The starting design is a 79-residue minibinder, modelled with its second and third helices resting against an acyl carrier protein from Coriobacteriaceae. All the structures and outcomes described here come from computation, with no experimental measurement behind them.

Target sequence: MERTEMLEKVAEVAADVLGINQDDITEATTFDDLDADSLDRLQLVTAFEDEFDIEIPEDRLLAISSVGDALDAIEAAQEA

Starting binder: SKRALLSLLDELPSKVNSEMVEKAYKAIMRALPSETFLTDVLGDLLKRAYEENRVYVKDEEAVKATEEIMKKFEEVVNN

The predicted pose of the binder on its target:
Amino acid sequence: MERTEMLEKVAEVAADVLGINQDDITEATTFDDLDADSLDRLQLVTAFEDEFDIEIPEDRLLAISSVGDALDAIEAAQEA
Amino acid sequence: SKRALLSLLDELPSKVNSEMVEKAYKAIMRALPSETFLTDVLGDLLKRAYEENRVYVKDEEAVKATEEIMKKFEEVVNN
């Protein structure tokens, strides 16, 4: 899956989970910018796992700060 | 302890009947987070449950139930 397509799916999932508009979400966007708390981040990663049919370990989840970090985590999980 | 935190999590859906709480409960039980991560997640869940029942639903019984669970949460975290 190309990274541009992955970004579109991640942005769509994040918009749905956080109840926000996906228009401004880029790889540089941080989850702090989106006011995502720890519960949001757990729910986001769970939704990414479902969307991409992967598992993301907690230690990797906790290292996710930006949308780009999430894409990196998804790519790593798909290669495993 | 993680067992004490999970016990508090189990109290919440039965006393605060809300779609948001049910979704969060399912996500937490699926992910089975470590004690440190669970502490952060449960703290955020309790804050949201409190706000939802006080501001939007205006359910005084649910607000009181959430406050009681928040008190127990603080005792678990601060021990």
């Amino acid at each position: 899956m190309e990274r541009t397509e992955m970004l579109e799916k991640v942005a769509e999932v994040a918009a749905d989970v956080l109840g926000i508009n996906q228009d401004d979400i880029t790889e540089a966007t941080t989850f702090d910018d989106l006011d995502a708390d720890s519960l949001d981040r757990l729910q986001l990663v769970t939704a990414f796992e479902d969307e991409f049919d992967i598992e993301i370990p907690e230690d990797r989840l906790l290292a996710i700060s930006s949308v780009g970090d999430a894409l990196d985590a998804i790519e790593a999980a798909q290669e495993a | 302890s993680k067992r004490a935190l999970l016990s508090l999590l189990d109290e919440l859906p039965s006393k605060v009947n809300s779609e948001m709480v049910e979704k969060a409960y399912k996500a937490i039980m699926r992910a089975l987070p470590s004690e440190t991560f669970l502490t952060d997640v449960l703290g955020d869940l309790l804050k949201r449950a409190y706000e939802e029942n006080r501001v939007y639903v205006k359910d005084e019984e649910a607000v009181k139930a959430t406050e009681e669970i928040m008190k127990k949460f603080e005792e678990v975290v601060n021990n």

The middle of the interface is hydrophobic. The binder's Ala24 and Leu45 lie against the target's Leu39, its Ile28 and Ala31 meet Leu42, and its Val41 touches both leucines. Binder Phe37 extends this patch toward the target's Leu61 and Leu62.

Polar contacts surround that core. Binder Arg30 pairs with the target's Asp50, Arg48 pairs with Asp37 and Asp40, and Ser34 hydrogen-bonds to Glu58. Binder Asp44 hydrogen-bonds to the backbone of the target's Ser38, although it sits close to the like charge of Asp37. This design is the current lead until a mutant beats it.

## Mutant 1: R48A

Arg48, on the binder's third helix, forms salt bridges with the target's Asp37 and Asp40 and rests against Leu39. The change cuts it back to alanine.

The modelled interface deteriorates. Ala48 makes no lasting contact with the target, and binder Ala31 also loses touch with Leu42. A methyl group has neither the reach nor the charge to engage the aspartates, which probably explains the loss.

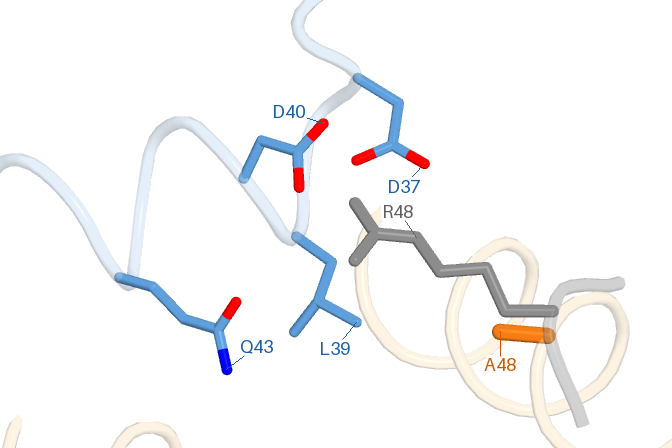
R48A beside target Asp37, Leu39, Asp40 and Gln43, with the old side chain in gray, the new one in orange and the target's residues in blue. Throughout, dashed lines are the polar contacts of just the one model drawn; the text counts only contacts that most of the models share.

## Mutant 2: R30K+R48K

Two binder arginines become lysines. Arg30, on the second helix, touches the target's Thr46 and pairs with Asp50, while Arg48 serves Asp37, Asp40 and Leu39.

The result is a sharp deterioration, and the model cannot place the binder with confidence. Lysine keeps the positive charge but is shorter and offers fewer hydrogen bonds than arginine. That could matter at either site or only in combination, and this mutant cannot tell us which.

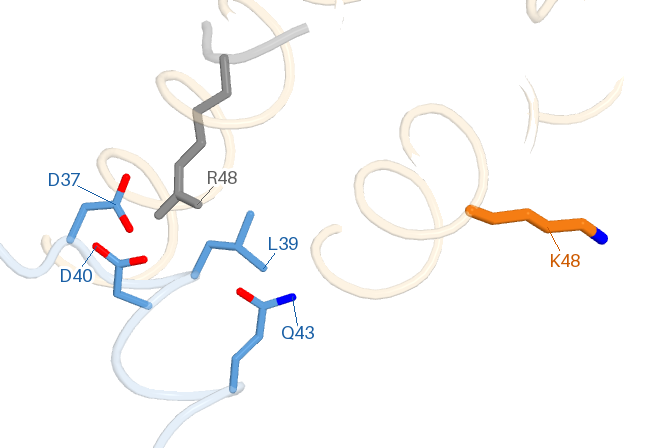
R48K near target Asp37, Leu39, Asp40 and Gln43, with the mutant laid onto the earlier design's pose.

## Mutant 3: V41F

Binder Val41 sits in the middle of the third helix, against the target's Ser38, Leu39 and Leu42. Here it becomes phenylalanine.

The modelled interface deteriorates badly, leaving no reliable arrangement of the two proteins. Both side chains are hydrophobic, so size is the likely trouble. Where valine already meets the target, a ring may hold the surfaces apart.

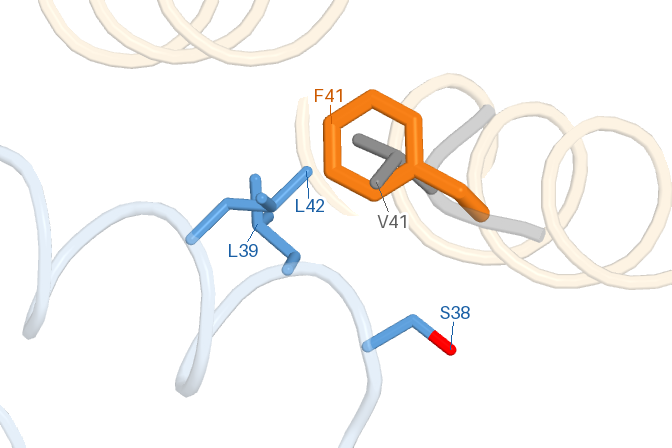
V41F with target Ser38, Leu39 and Leu42.

## Mutant 4: I28F

Phenylalanine replaces Ile28, which extends from the binder's second helix to touch the target's Leu42.

With this change the modelled interface gets far worse, and the binder's position becomes uncertain. There are no trustworthy contacts to inspect, but a rigid ring may fit poorly in the space that isoleucine fills, disturbing either the interface or the binder's own packing.

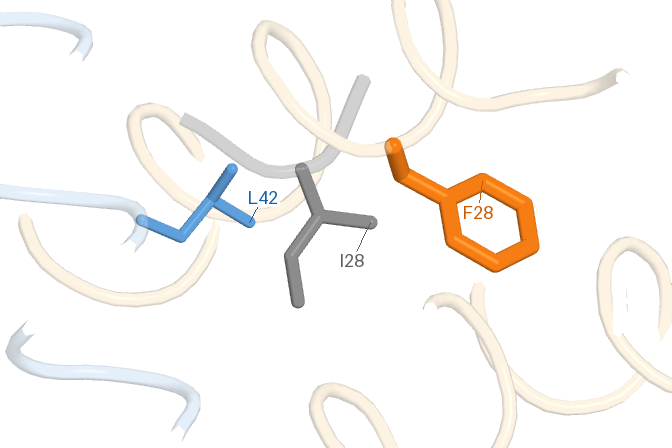
I28F next to target Leu42.

## Mutant 5: A24E+R48K

Ala24, on the binder's second helix, lies against the target's Leu39 and becomes glutamate. Arg48, the partner of the target's Asp37 and Asp40, becomes lysine.

A large deterioration follows, with no dependable model of the complex. Glutamate is a plausible suspect, since it brings a longer, negative side chain to a hydrophobic spot on an acidic protein. The changes arrive together, though, so its role remains a guess.

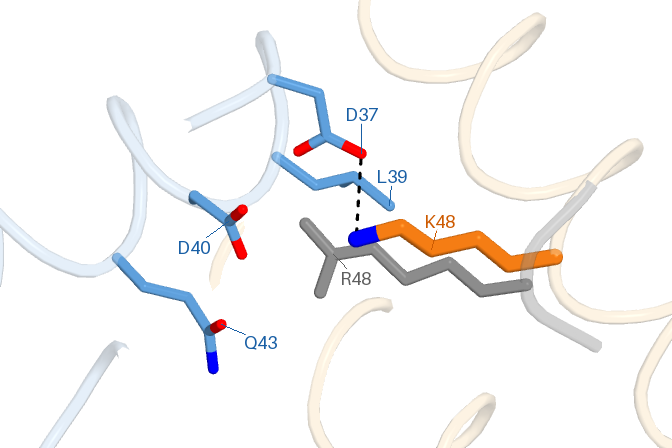
R48K among target Asp37, Leu39, Asp40 and Gln43.

## Mutant 6: R48G

Glycine takes the place of binder Arg48, the residue that spans the target's Leu39 and the neighboring Asp37 and Asp40.

The modelled interface deteriorates much more than it does with alanine, and no convincing pose emerges. Neither replacement can form salt bridges. Glycine also favors a helix far less than alanine does, so it may loosen the stretch of binder that presents Val41 and Leu45.

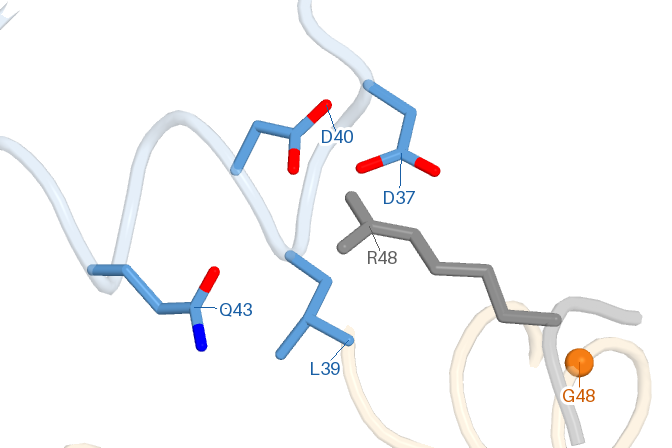
R48G with target Asp37, Leu39, Asp40 and Gln43.

## Mutant 7: I28W

Binder Ile28, in contact with the target's Leu42, now becomes tryptophan.

This mutant suffers a severe deterioration, and the model fails to settle on a docking position. Phenylalanine and tryptophan thus give the same result, suggesting that this site has little room for an aromatic side chain.

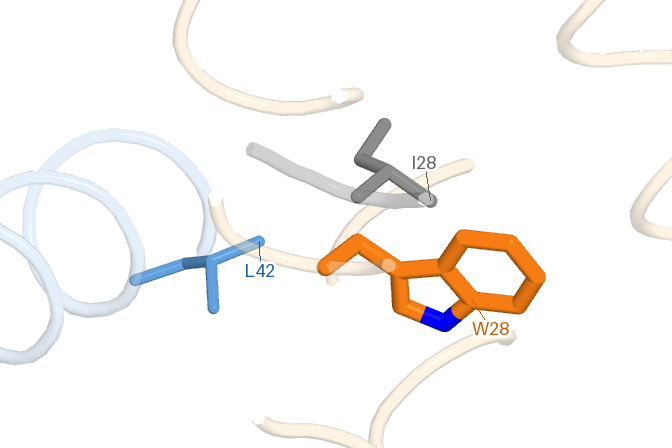
I28W beside target Leu42.

## Mutant 8: F37I

Phe37, on the binder's third helix, nestles among the target's Leu42, Glu58, Leu61 and Leu62. The change swaps its ring for the branched side chain of isoleucine.

The modelled interface deteriorates, although Ile37 touches the same target residues. Elsewhere the contacts shift. Binder Ile28 loses Leu42 while Ala27 gains it, Arg30 trades its salt bridge with Asp50 for a hydrogen bond to the backbone of Ile56, and the backbone of binder Asp40 bonds to the target's Ser38. The smaller side chain may fill the patch less fully, letting the binder settle differently.

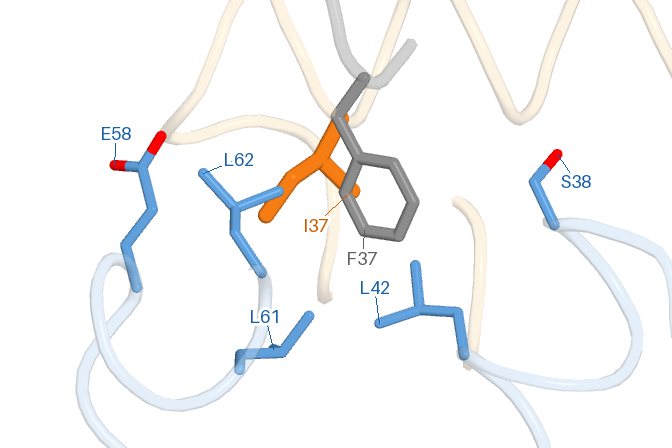
F37I with target Ser38, Leu42, Glu58, Leu61 and Leu62.

## Mutant 9: A31K

Ala31, on the binder's second helix, touches only the target's Leu42. It is replaced by lysine.

The modelled interface improves, and this mutant becomes the current lead. Lys31 keeps the contact with Leu42, runs along Thr46 and Glu49, forms a salt bridge with Glu49 and hydrogen-bonds to the backbone of Ile56. Binder Ala27 also comes into contact with Leu42. Lysine seems to suit this boundary because its slender carbon chain can cover hydrophobic surface while its charged tip reaches polar partners beyond.

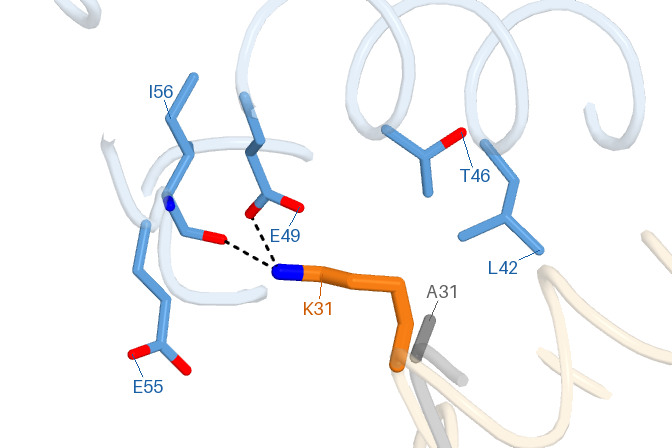
A31K with target Leu42, Thr46, Glu49, Glu55 and Ile56.

## Mutant 10: K23S+S34Y

Binder Lys23, which only grazes the target's Gln43, becomes serine. Ser34, in the loop between the second and third helices, becomes tyrosine. In the current lead, Ser34 hydrogen-bonds to the target's Glu58 through both backbone and side chain.

Together they make the modelled interface deteriorate. Ser23 gains a hydrogen bond to Gln43, and Tyr34 keeps the backbone bond to Glu58 but replaces the side-chain bond with packing. That exchange could be the cost, as could removing a positive charge near an acidic target. The two effects cannot be separated here.

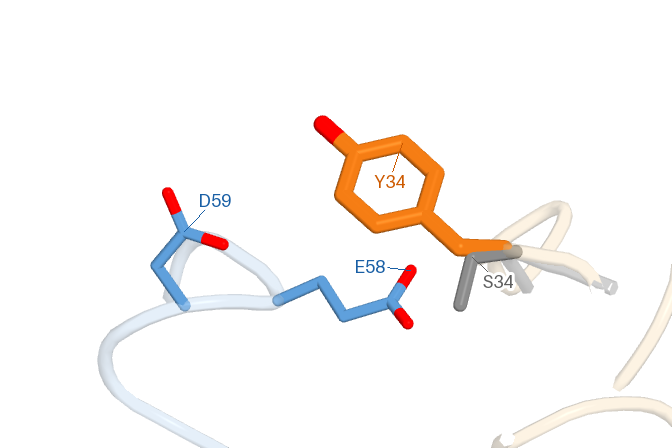
S34Y near target Glu58 and Asp59.

## Mutant 11: A27T+T66I

Binder Ala27, now resting on the target's Leu42, becomes threonine. Thr66, on the fourth helix and without any consistent target contact, becomes isoleucine.

The pair improves the modelled interface, and both changes join Lys31 in the current lead. Thr27 touches Gln43 and Thr46 as well as Leu42, while Ile66 stays out of the interface. A modestly larger, partly polar side chain plausibly fits the mixed surface facing position 27. Still, Ile66 could help through the binder's fold, so neither change can claim the gain alone.

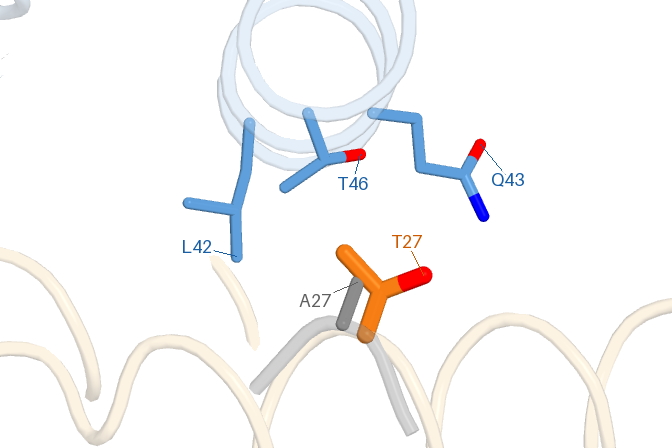
A27T against target Leu42, Gln43 and Thr46.

## Mutant 12: R48K

Lysine replaces binder Arg48, this time as the only change. In the current lead, the arginine still pairs with the target's Asp37 and Asp40 and leans on Leu39.

Here the modelled interface improves, so Lys48 is carried forward. It retains the arginine's contacts, while binder Arg30 loses touch with Thr46, and nothing in that explains the gain. Taken with alanine and glycine, the result suggests that this site needs a long, positive side chain. It also shifts suspicion toward R30K and A24E in the earlier double mutants, although those were built on a different lead.

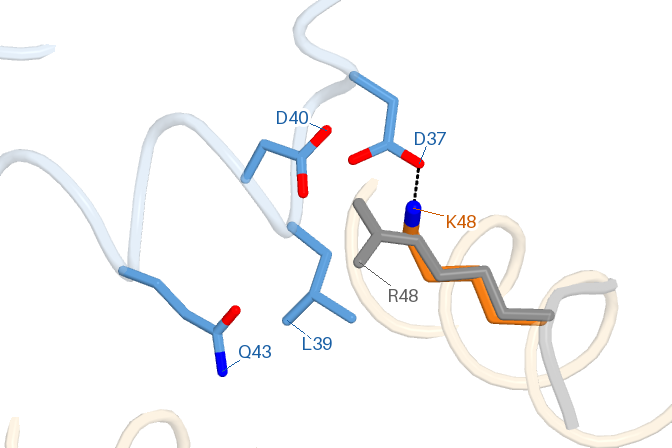
R48K facing target Asp37, Leu39, Asp40 and Gln43.

## Mutant 13: I28F+V41F

Two phenylalanines enter the binder together. One replaces Ile28, which by now just brushes the target's Leu42, and the other replaces Val41, still seated on Ser38, Leu39 and Leu42.

The modelled interface deteriorates steeply, and no credible pose remains. Each change did the same alone in the starting design. The changes adopted since then apparently leave no room for both rings.

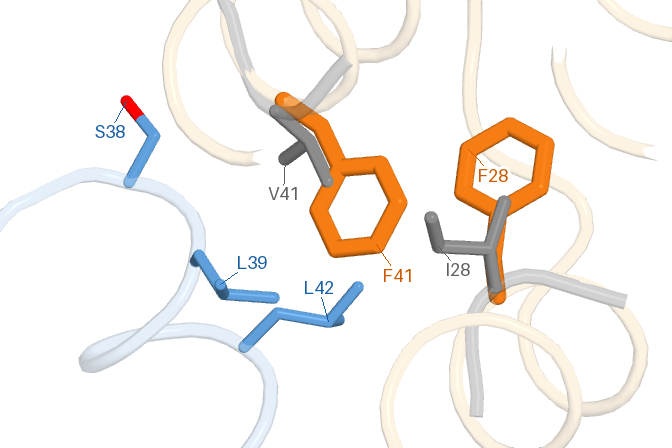
I28F+V41F around target Ser38, Leu39 and Leu42.

## Mutant 14: K31W

Binder Lys31 lies along the target's Leu42 and Thr46, with its tip engaging Glu49 and the backbone of Ile56. The change puts tryptophan there.

The outcome is a major deterioration of the modelled interface. Trp31 finds plenty to touch, including the target's Leu42, Val45, Pro57, Glu58 and Leu61. However, the salt bridge and hydrogen bond disappear, and binder Phe37 loses Leu62. The bulky ring probably competes for the patch that Phe37 occupies while giving up the polar contacts that made lysine useful.

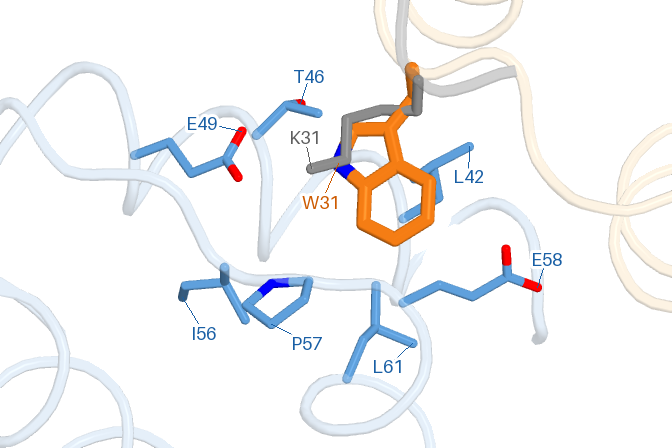
K31W with target Leu42, Thr46, Glu49, Ile56, Pro57, Glu58 and Leu61.

## Mutant 15: V55E

Val55, on the binder's third helix, has no regular contact with the target. It becomes glutamate.

The modelled interface deteriorates. Glu55 stays clear of the target too, while binder Arg30 regains Thr46 and Lys31 packs against Glu49. These contacts do not account for the decline. Disturbed packing within the binder, or added negative charge opposite an acidic partner, might be responsible.

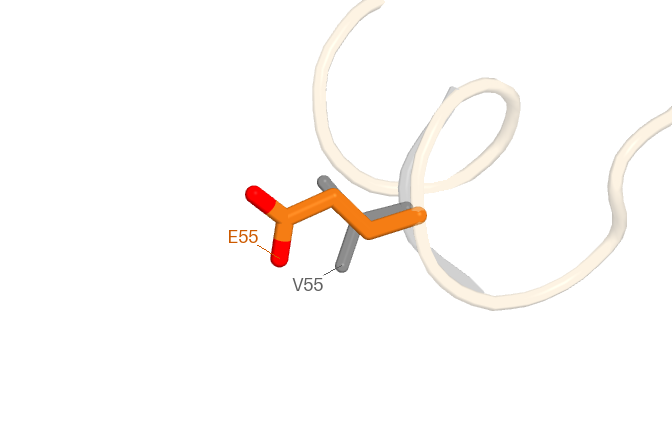
V55E, with no target residue close enough to be drawn.

## Mutant 16: P33A

Pro33 sits in the loop joining the binder's second and third helices, in faint contact with the target's Leu42 and Glu58. Alanine replaces it.

This change causes a large deterioration in the modelled interface. Ala33 still skims Glu58, and losing so light a touch on Leu42 hardly explains the result. More likely, proline's restricted backbone shapes the loop that positions Ser34 and Phe37.

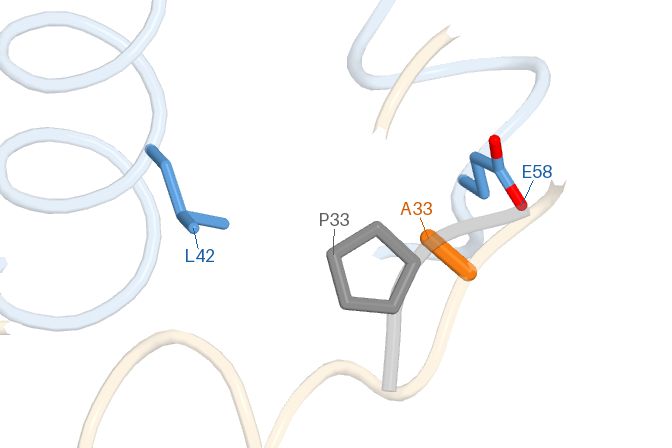
P33A near target Leu42 and Glu58.

## What this target wants

The best design is mutant 12, which carries A27T+A31K+R48K+T66I. Its modelled interface is much improved over the start and is predicted with confidence.

Final binder: SKRALLSLLDELPSKVNSEMVEKAYKTIMRKLPSETFLTDVLGDLLKKAYEENRVYVKDEEAVKAIEEIMKKFEEVVNN

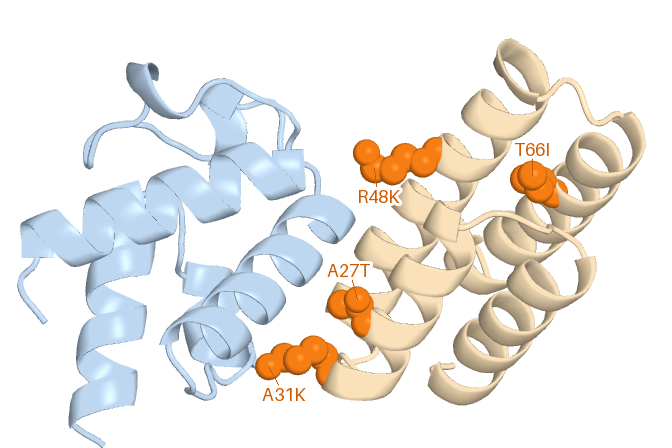
The whole final complex, with the target in pale blue, the binder in pale orange and the side chains that differ from the start as orange spheres.

The predictions favor a closely fitted hydrophobic core over the target's Leu39 and Leu42, made from the binder's Ala24, Val41 and Leu45, with Ile28 alongside. Phenylalanine is preferred to isoleucine at binder position 37, facing Leu61 and Leu62. Threonine at 27 appears to suit the border with Gln43 and Thr46, though it was only tested together with Ile66.

At the acidic rim, the predictions favor long, positive side chains. Binder Lys48 meets Asp37 and Asp40, Lys31 reaches Glu49 and the backbone of Ile56, and Arg30 pairs with Glu49 and Asp50 in the final model. The loop fares best with Pro33 retained, next to the Ser34 that bonds to the target's Glu58.

The models argue against aromatic rings at binder positions 28 and 41, tryptophan at 31, and alanine or glycine at 48. They also disfavor glutamate at 55 and, less certainly, at 24.